# Minibinder substitutions against L-dopachrome isomerase

The target is L-dopachrome isomerase from Parthenolecanium corni.

Target sequence: MPRFQLQTNVSESKITPEFLKSTVQVVADMLGRSKEQVSVHVQGDQKICIGDTDGLSGIATLKSFGPHSDKDNKKYSIAICGHLNKTLGIPPNRVKIHFMAVTPSEIGTNNTTLHYILGGKD

Starting binder: MSKYKYRVVFDKNANFTEKQRRVFERRAREVAEVLDMDIVMRLTADELSVYEEEDGKEEFLFAVPMDNLDLRKA

Predicted starting complex, target first:
């Protein structure tokens, strides 16, 4: 289920199939998941301004089952920032990542949540 | 019946009643349906954990402490 989404002002021409596959592999490796469970969605040529600057930037979301510790998220940040710098040239201080850890309480279906389906307490 | 496979593995050192075991079997089926995947549910005295099962491999998804579960509900 892990999902990595990236919006960047990097040219769409640099968002190649090879880049997408390498990104899937980085995300899979850092989470200890198989690459078949990972999805990656990247939008290039986006208009991005951070503060008053328009240098190369990336705004990302990583959604995965959690919870994840602060140490885990730091590890993920290092892996993602390093990958995007190496492959797309984005400086690490211009990468912004939202870590969204999904728990059974955040999965709703059938007028309830997975937390309650599992027999969770109020 | 779920179209997804599920199985429940009870730790030999955990003391679950027959009624509790049937409840967890039902819940594992529901989890597989909710997540749209084949799963393994593992239960110890301390923890319920869920894994996706694919081609004989297990991939950890999440764990819930047993203290967070109401074992009286069927």
């Amino acid at each position: 289920m892990p999902r990595f989404q990236l919006q960047t002002n990097v040219s769409e021409s640099k968002i190649t199939p090879e880049f997408l596959k390498s990104t899937v592999q980085v995300v899979a490796d850092m989470l200890g998941r198989s690459k078949e469970q990972v999805s990656v969605h990247v939008q290039g040529d986006q208009k991005i301004c951070i503060g008053d600057t328009d240098g190369l930037s990336g705004i990302a979301t990583l959604k995965s089952f959690g919870p994840h510790s602060d140490k885990d998220n730091k590890k993920y940040s290092i892996a993602i920032c390093g990958h995007l710098n190496k492959t797309l040239g984005i400086p690490p201080n211009r990468v912004k990542i939202h870590f969204m850890a999904v728990t059974p309480s955040e999965i709703g279906t059938n007028n309830t949540t997975l937390h309650y389906i599992l027999g969770g307490k109020d | 019946m779920s179209k997804y496979k599920y199985r429940v593995v009870f730790d030999k050192n955990a003391n679950f009643t027959e009624k509790q075991r049937r409840v967890f079997e039902r819940r594992a089926r529901e989890v597989a349906e909710v997540l749209d995947m084949d799963i393994v549910m593992r239960l110890t005295a301390d923890e319920l954990s869920v894994y996706e099962e694919e081609d004989g491999k297990e991939e950890f998804l999440f764990a819930v402490p047993m203290d967070n579960l109401d074992l009286r509900k069927a």

All structures here are models, and every effect on binding comes from a computed score rather than a measurement.

## The binder strands near target Gln37 and Phe65

Step 1. What does Asn15Gly + Glu25Arg + Glu54Val do to the starting binder?

Prediction: It ranks higher and becomes the incumbent, the design on which further substitutions are made. On binder strand 3, Glu54 only grazes target Ser34, whereas Val54 packs against target Gln37. Binder Val31 also gains target Leu114, and binder Met37 gains target Met1. Binder positions 15 (loop) and 25 (helix 1) make no steady contact, but their share in the gain cannot be separated.

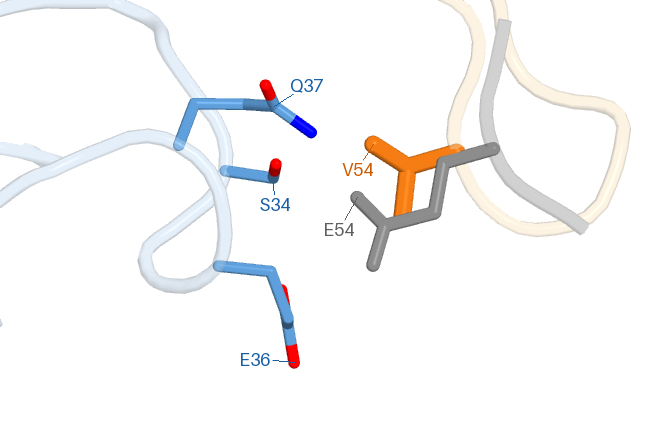
Glu54Val is shown with the old side chain gray, the new one orange, and target Ser34, Glu36 and Gln37 blue. Here and below, any dashes link polar atoms that lie close in one sampled model; a bond that most other predictions lack is treated as absent in the text.

Step 2. How does Glu52Thr + Lys73Arg compare?

Prediction: It is superior by the score and is carried forward. On strand 3, the shorter Thr52 only brushes target Gln37, against which Glu52 rests, and binder Glu59 also stops packing there. Neither lysine nor arginine at binder loop position 73 holds a contact at this stage. These contacts do not explain the gain.

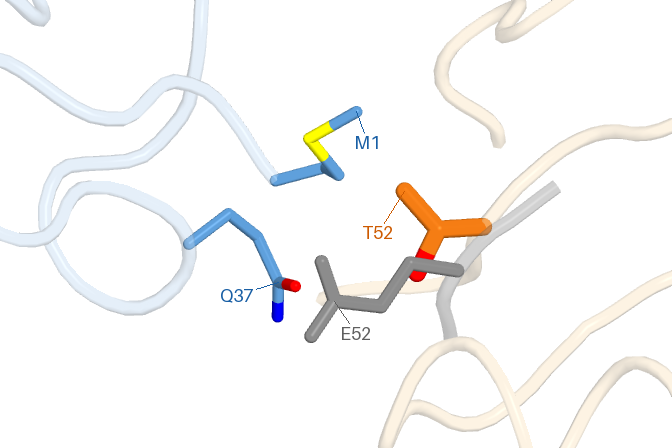
Glu52Thr appears with target Met1 and Gln37.

Step 3. What follows from Glu59Val on strand 4?

Prediction: It is predicted to be neutral, so the incumbent stays. Glu59 packs against target Arg33 and hydrogen bonds to target Ser34, while valine merely skims target Gly32 and Arg33. Binder Phe60 loses its backbone bond to target Arg33. Two gains may compensate: binder Thr52 hydrogen bonds to target Gln37, and binder Val54 meets target Arg33.

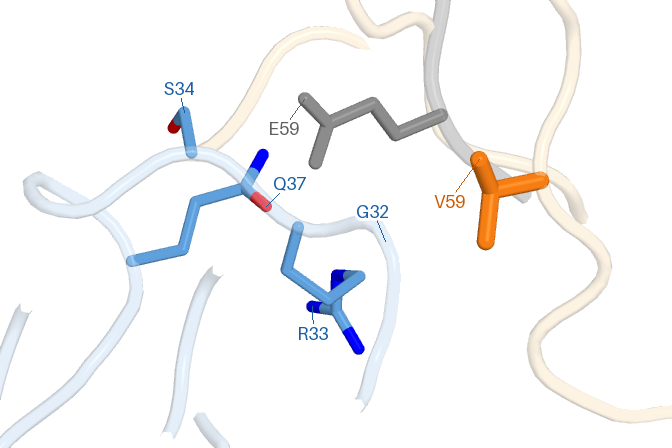
Glu59Val appears with target Gly32, Arg33, Ser34 and Gln37.

Step 4. Where does Thr52Asp + Phe60Tyr + Asn68Lys rank?

Prediction: It ranks about level and is not kept. Binder residue 52 still grazes target Gln37. Binder residues 60 (strand 4) and 68 (loop) bond to target Arg33 and Lys121, respectively, through their backbones, which may explain why new side chains matter little.

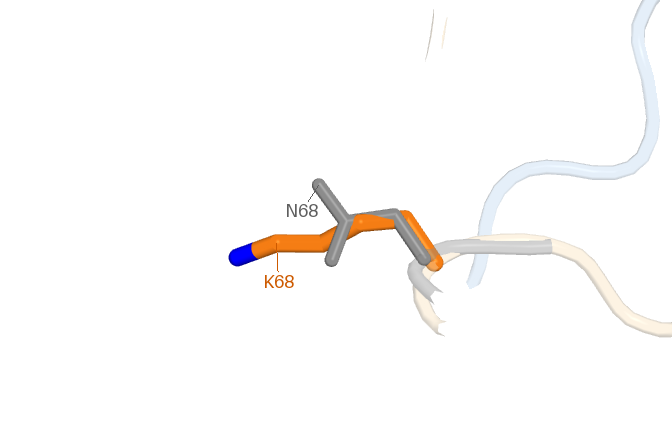
Asn68Lys is shown with no target residue near enough to draw.

Step 5. How does Glu59Asp + Leu61Tyr fare?

Prediction: It is a poorer predicted binder and is dropped. Asp59 keeps a hydrogen bond to target Ser34. Tyr61, on strand 4, retains leucine's contact with target Phe65 and adds hydrogen bonds to target Met1 and Arg33. However, binder Val34 loses target Leu114, and binder Leu35 loses target Phe65. The new polar contacts may not repay the lost hydrophobic packing.

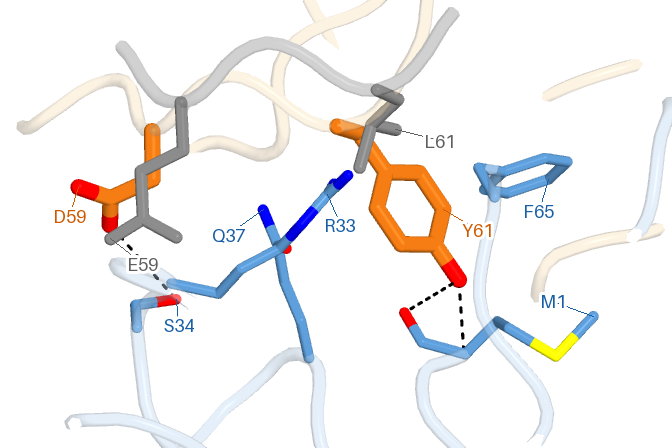
Glu59Asp + Leu61Tyr appears with target Met1, Arg33, Ser34, Gln37 and Phe65.

Step 6. What is the effect of Thr52Asp + Val64Ile?

Prediction: The score is about unchanged, and the incumbent stands. Asp52 settles against target Gln37. On strand 4, Ile64 reaches target Leu118, whereas Val64 only brushes target Pro104. The added packing brings no clear benefit.

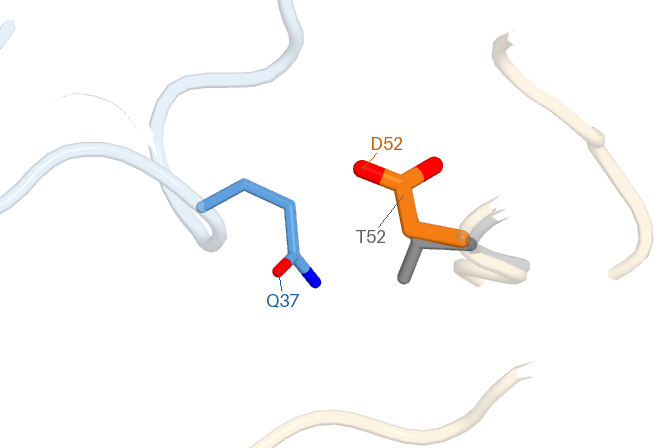
Thr52Asp appears with target Gln37.

Step 7. What happens with Val54Asp + Leu61Lys?

Prediction: It ranks far lower and is discarded. In the incumbent, Val54 lies against target Ser34 and Gln37, and Leu61 against target Phe65. The variant cannot be placed reliably, so its contacts are unknown. Charged groups are costly to bury, which is a plausible cause at either position.

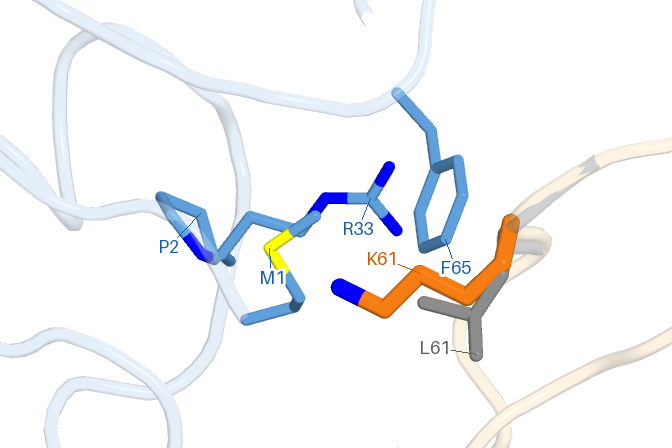
Leu61Lys is overlaid on the earlier design's pose, with target Met1, Pro2, Arg33 and Phe65.

## Strand 3 and the binder's C-terminal loop

Step 8. How does Glu53Leu + Asn68Lys + Arg72Asn compare?

Prediction: It is predicted to improve binding and becomes the incumbent. Binder positions 53 (strand 3) and 72 (loop) have no steady contact before or after, and Lys68 keeps the backbone bond to target Lys121. The effect seems indirect. Binder Arg27 and Leu69 now meet target Gly119, and binder Val64 packs against target Leu118 as binder Leu48 recedes. Arg27 also loses its hydrogen bond to target Leu118. No single substitution can be credited.

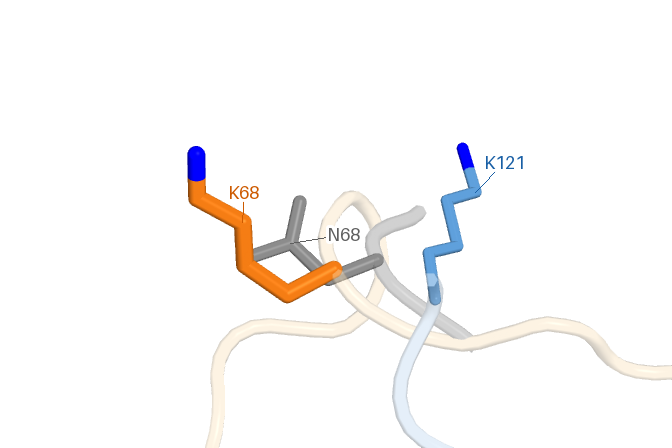
Asn68Lys appears with target Lys121.

Step 9. What does Glu47Ala do?

Prediction: It is neutral by the score and is not adopted. Neither side chain at this strand 3 position steadily touches the target, consistent with the charge being dispensable.

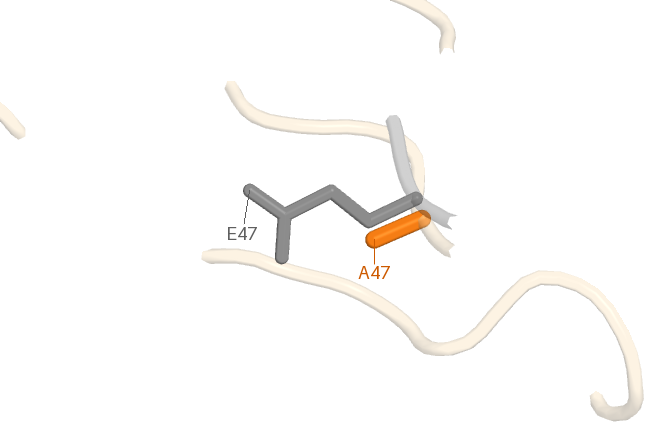
Glu47Ala is shown with no target residue within drawing range.

Step 10. Where does Val54Ile + Phe60Ile + Asp70Pro rank?

Prediction: It is far inferior by the score and is set aside. Ile54 adds contact with target Glu36, and Ile60 keeps the backbone bond to target Arg33. In the loop, Pro70 rests against target Lys121 but loses Asp70's backbone bond to target Gly119. Proline lacks an amide hydrogen and restricts the backbone, making it a likely, though unisolated, cause. Binder Leu35 and Val64 also lose target Leu114 and Leu118, respectively.

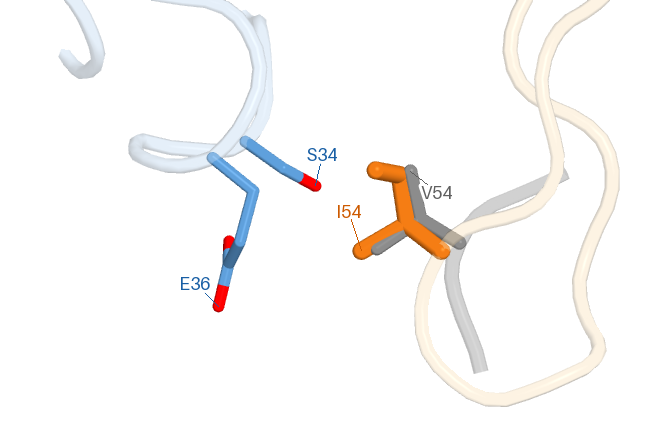
Val54Ile appears with target Ser34 and Glu36.

## Around target Phe65, Leu114 and Leu118

Step 11. What follows from Val31Met + Asp70Gln?

Prediction: It is predicted to impair binding, so the incumbent remains. On helix 1, Met31 adds target Ile117 to valine's contacts with target Leu114 and Leu118. Gln70 preserves the backbone bond to target Gly119. Yet binder Phe62 loses target Leu114, and binder Val64 loses target Leu118, suggesting that the longer methionine crowds its neighbours.

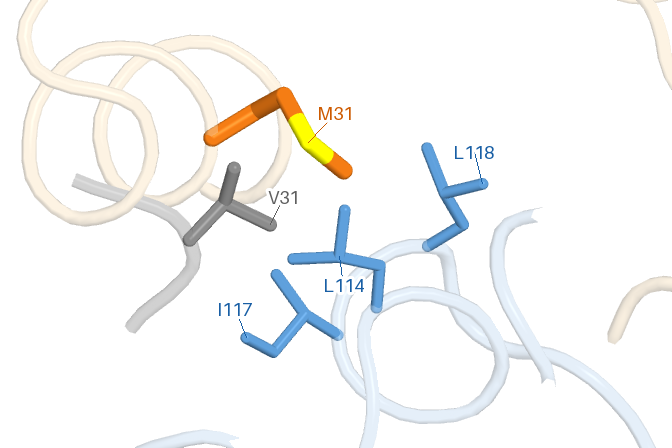
Val31Met appears with target Leu114, Ile117 and Leu118.

Step 12. How does Leu48Arg on strand 3 fare?

Prediction: It is predicted to be strongly deleterious and is rejected. Leu48 scarcely reaches target Leu118. Arg48 packs against that residue and hydrogen bonds to its backbone, while binder Val64 loses contact with it. A bulky, charged group in nonpolar surroundings probably costs more than the hydrogen bond returns.

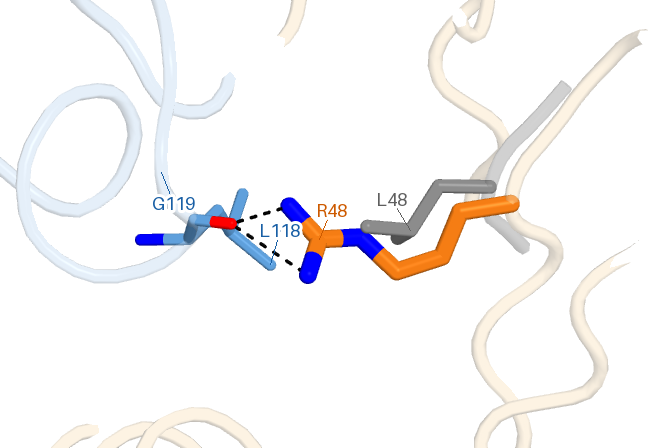
Leu48Arg appears with target Leu118 and Gly119.

Step 13. What is the effect of Val34Ser + Phe62Met + Arg73Lys?

Prediction: It ranks lower and is not kept. On helix 1, serine gives up Val34's packing against target Thr109 and Leu114. On strand 4, Met62 holds target Phe65 and Leu114 but lacks the ring's contacts with target Pro104 and Leu118. Binder Arg73 by now hydrogen bonds to the backbone of target Tyr116 and Gly120, whereas lysine makes no steady contact. Any of these losses could contribute.

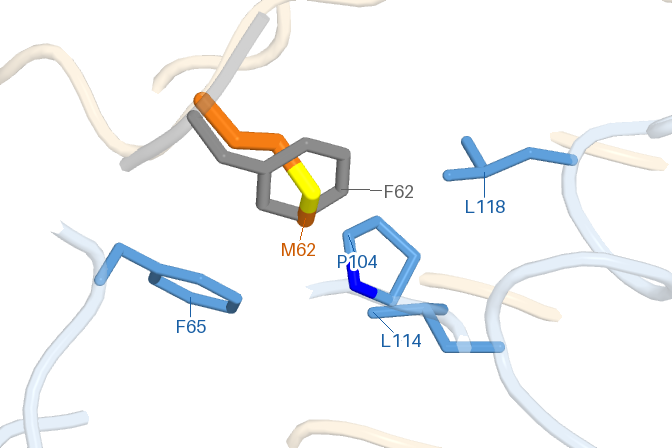
Phe62Met appears with target Phe65, Pro104, Leu114 and Leu118.

Step 14. What happens with Leu61Ala + Lys68Phe + Arg73Asn?

Prediction: The variant is a poorer predicted binder, and the incumbent stands. The small Ala61 hardly reaches target Phe65, and Asn73 loses arginine's bonds to target Tyr116 and Gly120. Phe68 retains the backbone bond to target Lys121, so the shortened side chains are the likelier causes.

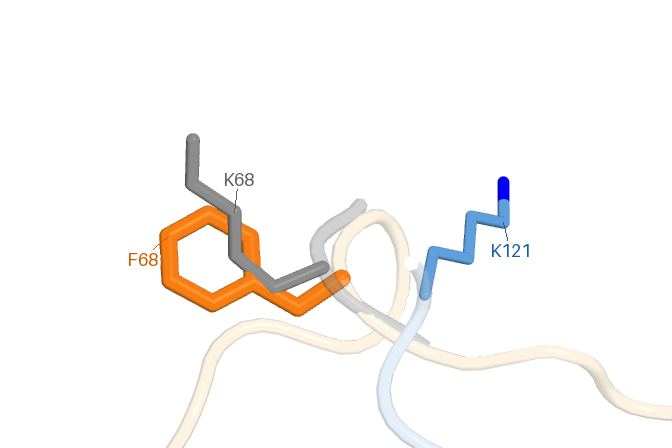
Lys68Phe appears with target Lys121.

Step 15. How does Val54Arg + Phe62Leu + Asp67Leu compare?

Prediction: It is inferior by the score and is dropped. Arg54 forms a salt bridge with target Glu36, and loop residue Leu67 keeps its backbone bond to target Lys121. Of Phe62's partners, however, Leu62 retains only target Phe65, and binder Val31 and Val34 both lose target Leu114. Thinner hydrophobic packing seems to outweigh the salt bridge.

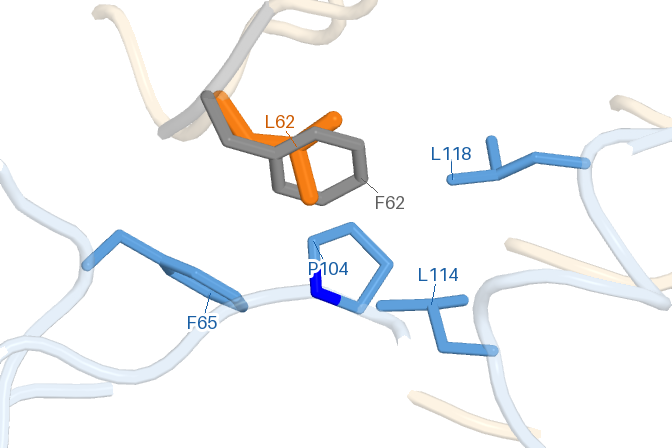
Phe62Leu appears with target Phe65, Pro104, Leu114 and Leu118.

Step 16. What does Arg27Ile + Leu35Glu on helix 1 do?

Prediction: It is predicted to impair binding severely and is discarded. In the incumbent, Arg27 lies against target Leu118 and Gly119, and Leu35 against target Phe65 and Leu114. No dependable pose emerges for the variant. A carboxylate would suit Leu35's nonpolar site poorly, though losing the arginine may also matter.

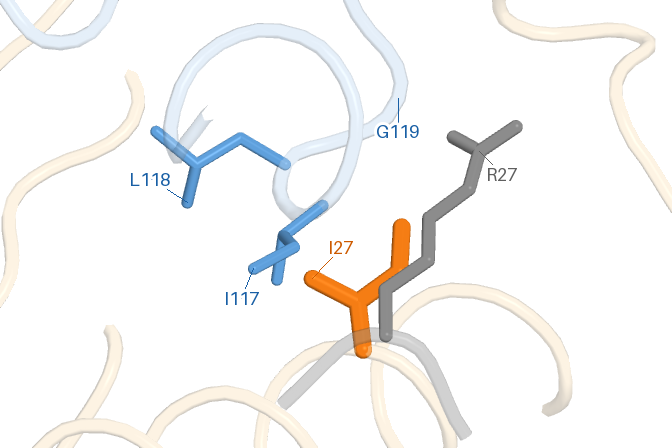
Arg27Ile appears with target Ile117, Leu118 and Gly119.

## The flanks at target Arg33 and Gly119

Step 17. Where does Glu59Val rank when made on the present incumbent?

Prediction: It ranks higher and is carried forward. Glu59's hydrogen bonds to target Ser34 and Gln37 give way to light contact with target Gly32 and Arg33. As in step 3, binder Thr52 bonds to target Gln37 and binder Val54 meets target Arg33, while binder Phe60 loses its backbone bond. This time binder Met37 also gains target Gln37. The contacts only partly explain the different outcome, which suggests that a substitution's value depends on the surrounding sequence.

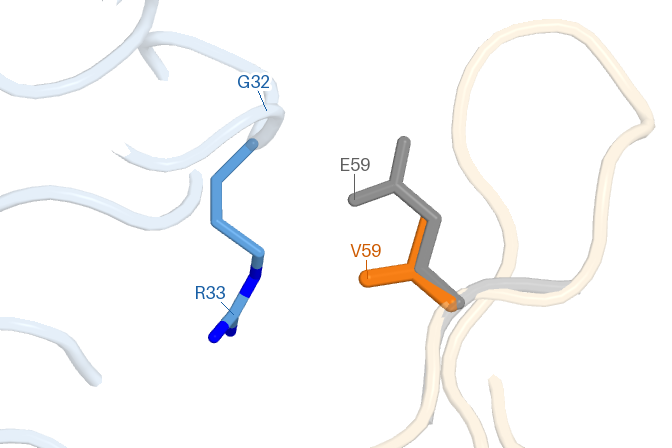
Glu59Val appears with target Gly32 and Arg33, the old binder overlaid on the new pose.

Step 18. What follows from Arg27His + Leu48Phe + Val54Ile?

Prediction: It is a far poorer predicted binder, so the incumbent stays. Beforehand, Arg27 contacts target Leu118 and Gly119, Leu48 grazes target Leu118, and Val54 rests against target Arg33. The variant's placement is too uncertain to assign contacts. Lost reach at binder position 27 or crowding at 48 is plausible, and Ile54 cannot be excluded.

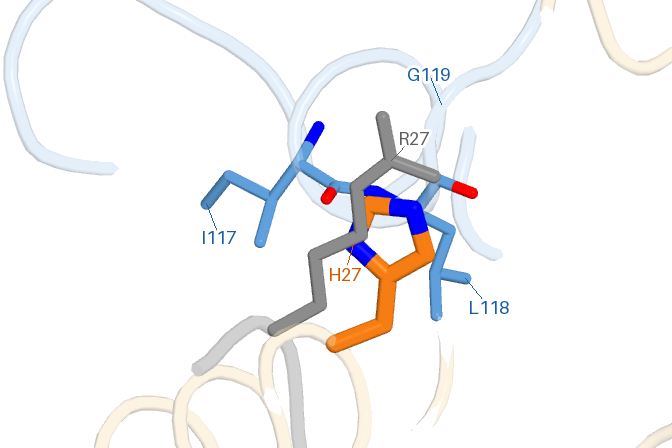
Arg27His appears with target Ile117, Leu118 and Gly119.

## The whole interface

The best design overall comes from step 17. It ranks far higher than the start, has a confidently modelled interface, and carries Asn15Gly + Glu25Arg + Glu52Thr + Glu53Leu + Glu54Val + Glu59Val + Asn68Lys + Arg72Asn + Lys73Arg.

Final binder: MSKYKYRVVFDKNAGFTEKQRRVFRRRAREVAEVLDMDIVMRLTADELSVYTLVDGKEVFLFAVPMDKLDLNRA

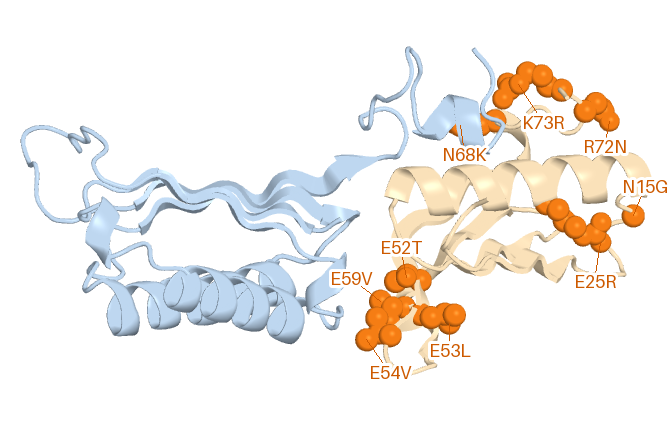
The final complex shows the target in pale blue and the binder in pale orange, with side chains that differ from the start as orange spheres.

The predictions favor a hydrophobic cover over target Phe65, Leu114 and Leu118. The binder supplies compact valines at 31, 34 and 64, leucines at 35 and 61, and an aromatic ring at 62 that also reaches target Pro104.

At one edge, they favor long arginines at binder positions 27 and 73, plus a loop at 67 to 70 whose backbone can hydrogen bond to target Gly119 and Lys121. At the other, near target Arg33 and Gln37, they favor small, uncharged binder residues: Thr52, Val54 and, in the final context, Val59.

They disfavor arginine at binder position 48. Less certainly, since these substitutions come in combinations, they also disfavor charge at 35 or 61, bulk at 31 or 48, smaller side chains at 27, 34, 62 or 73, alanine or tyrosine at 61, and proline at 70. Above all, they favor preserving the central hydrophobic packing over trading it for an extra hydrogen bond or salt bridge.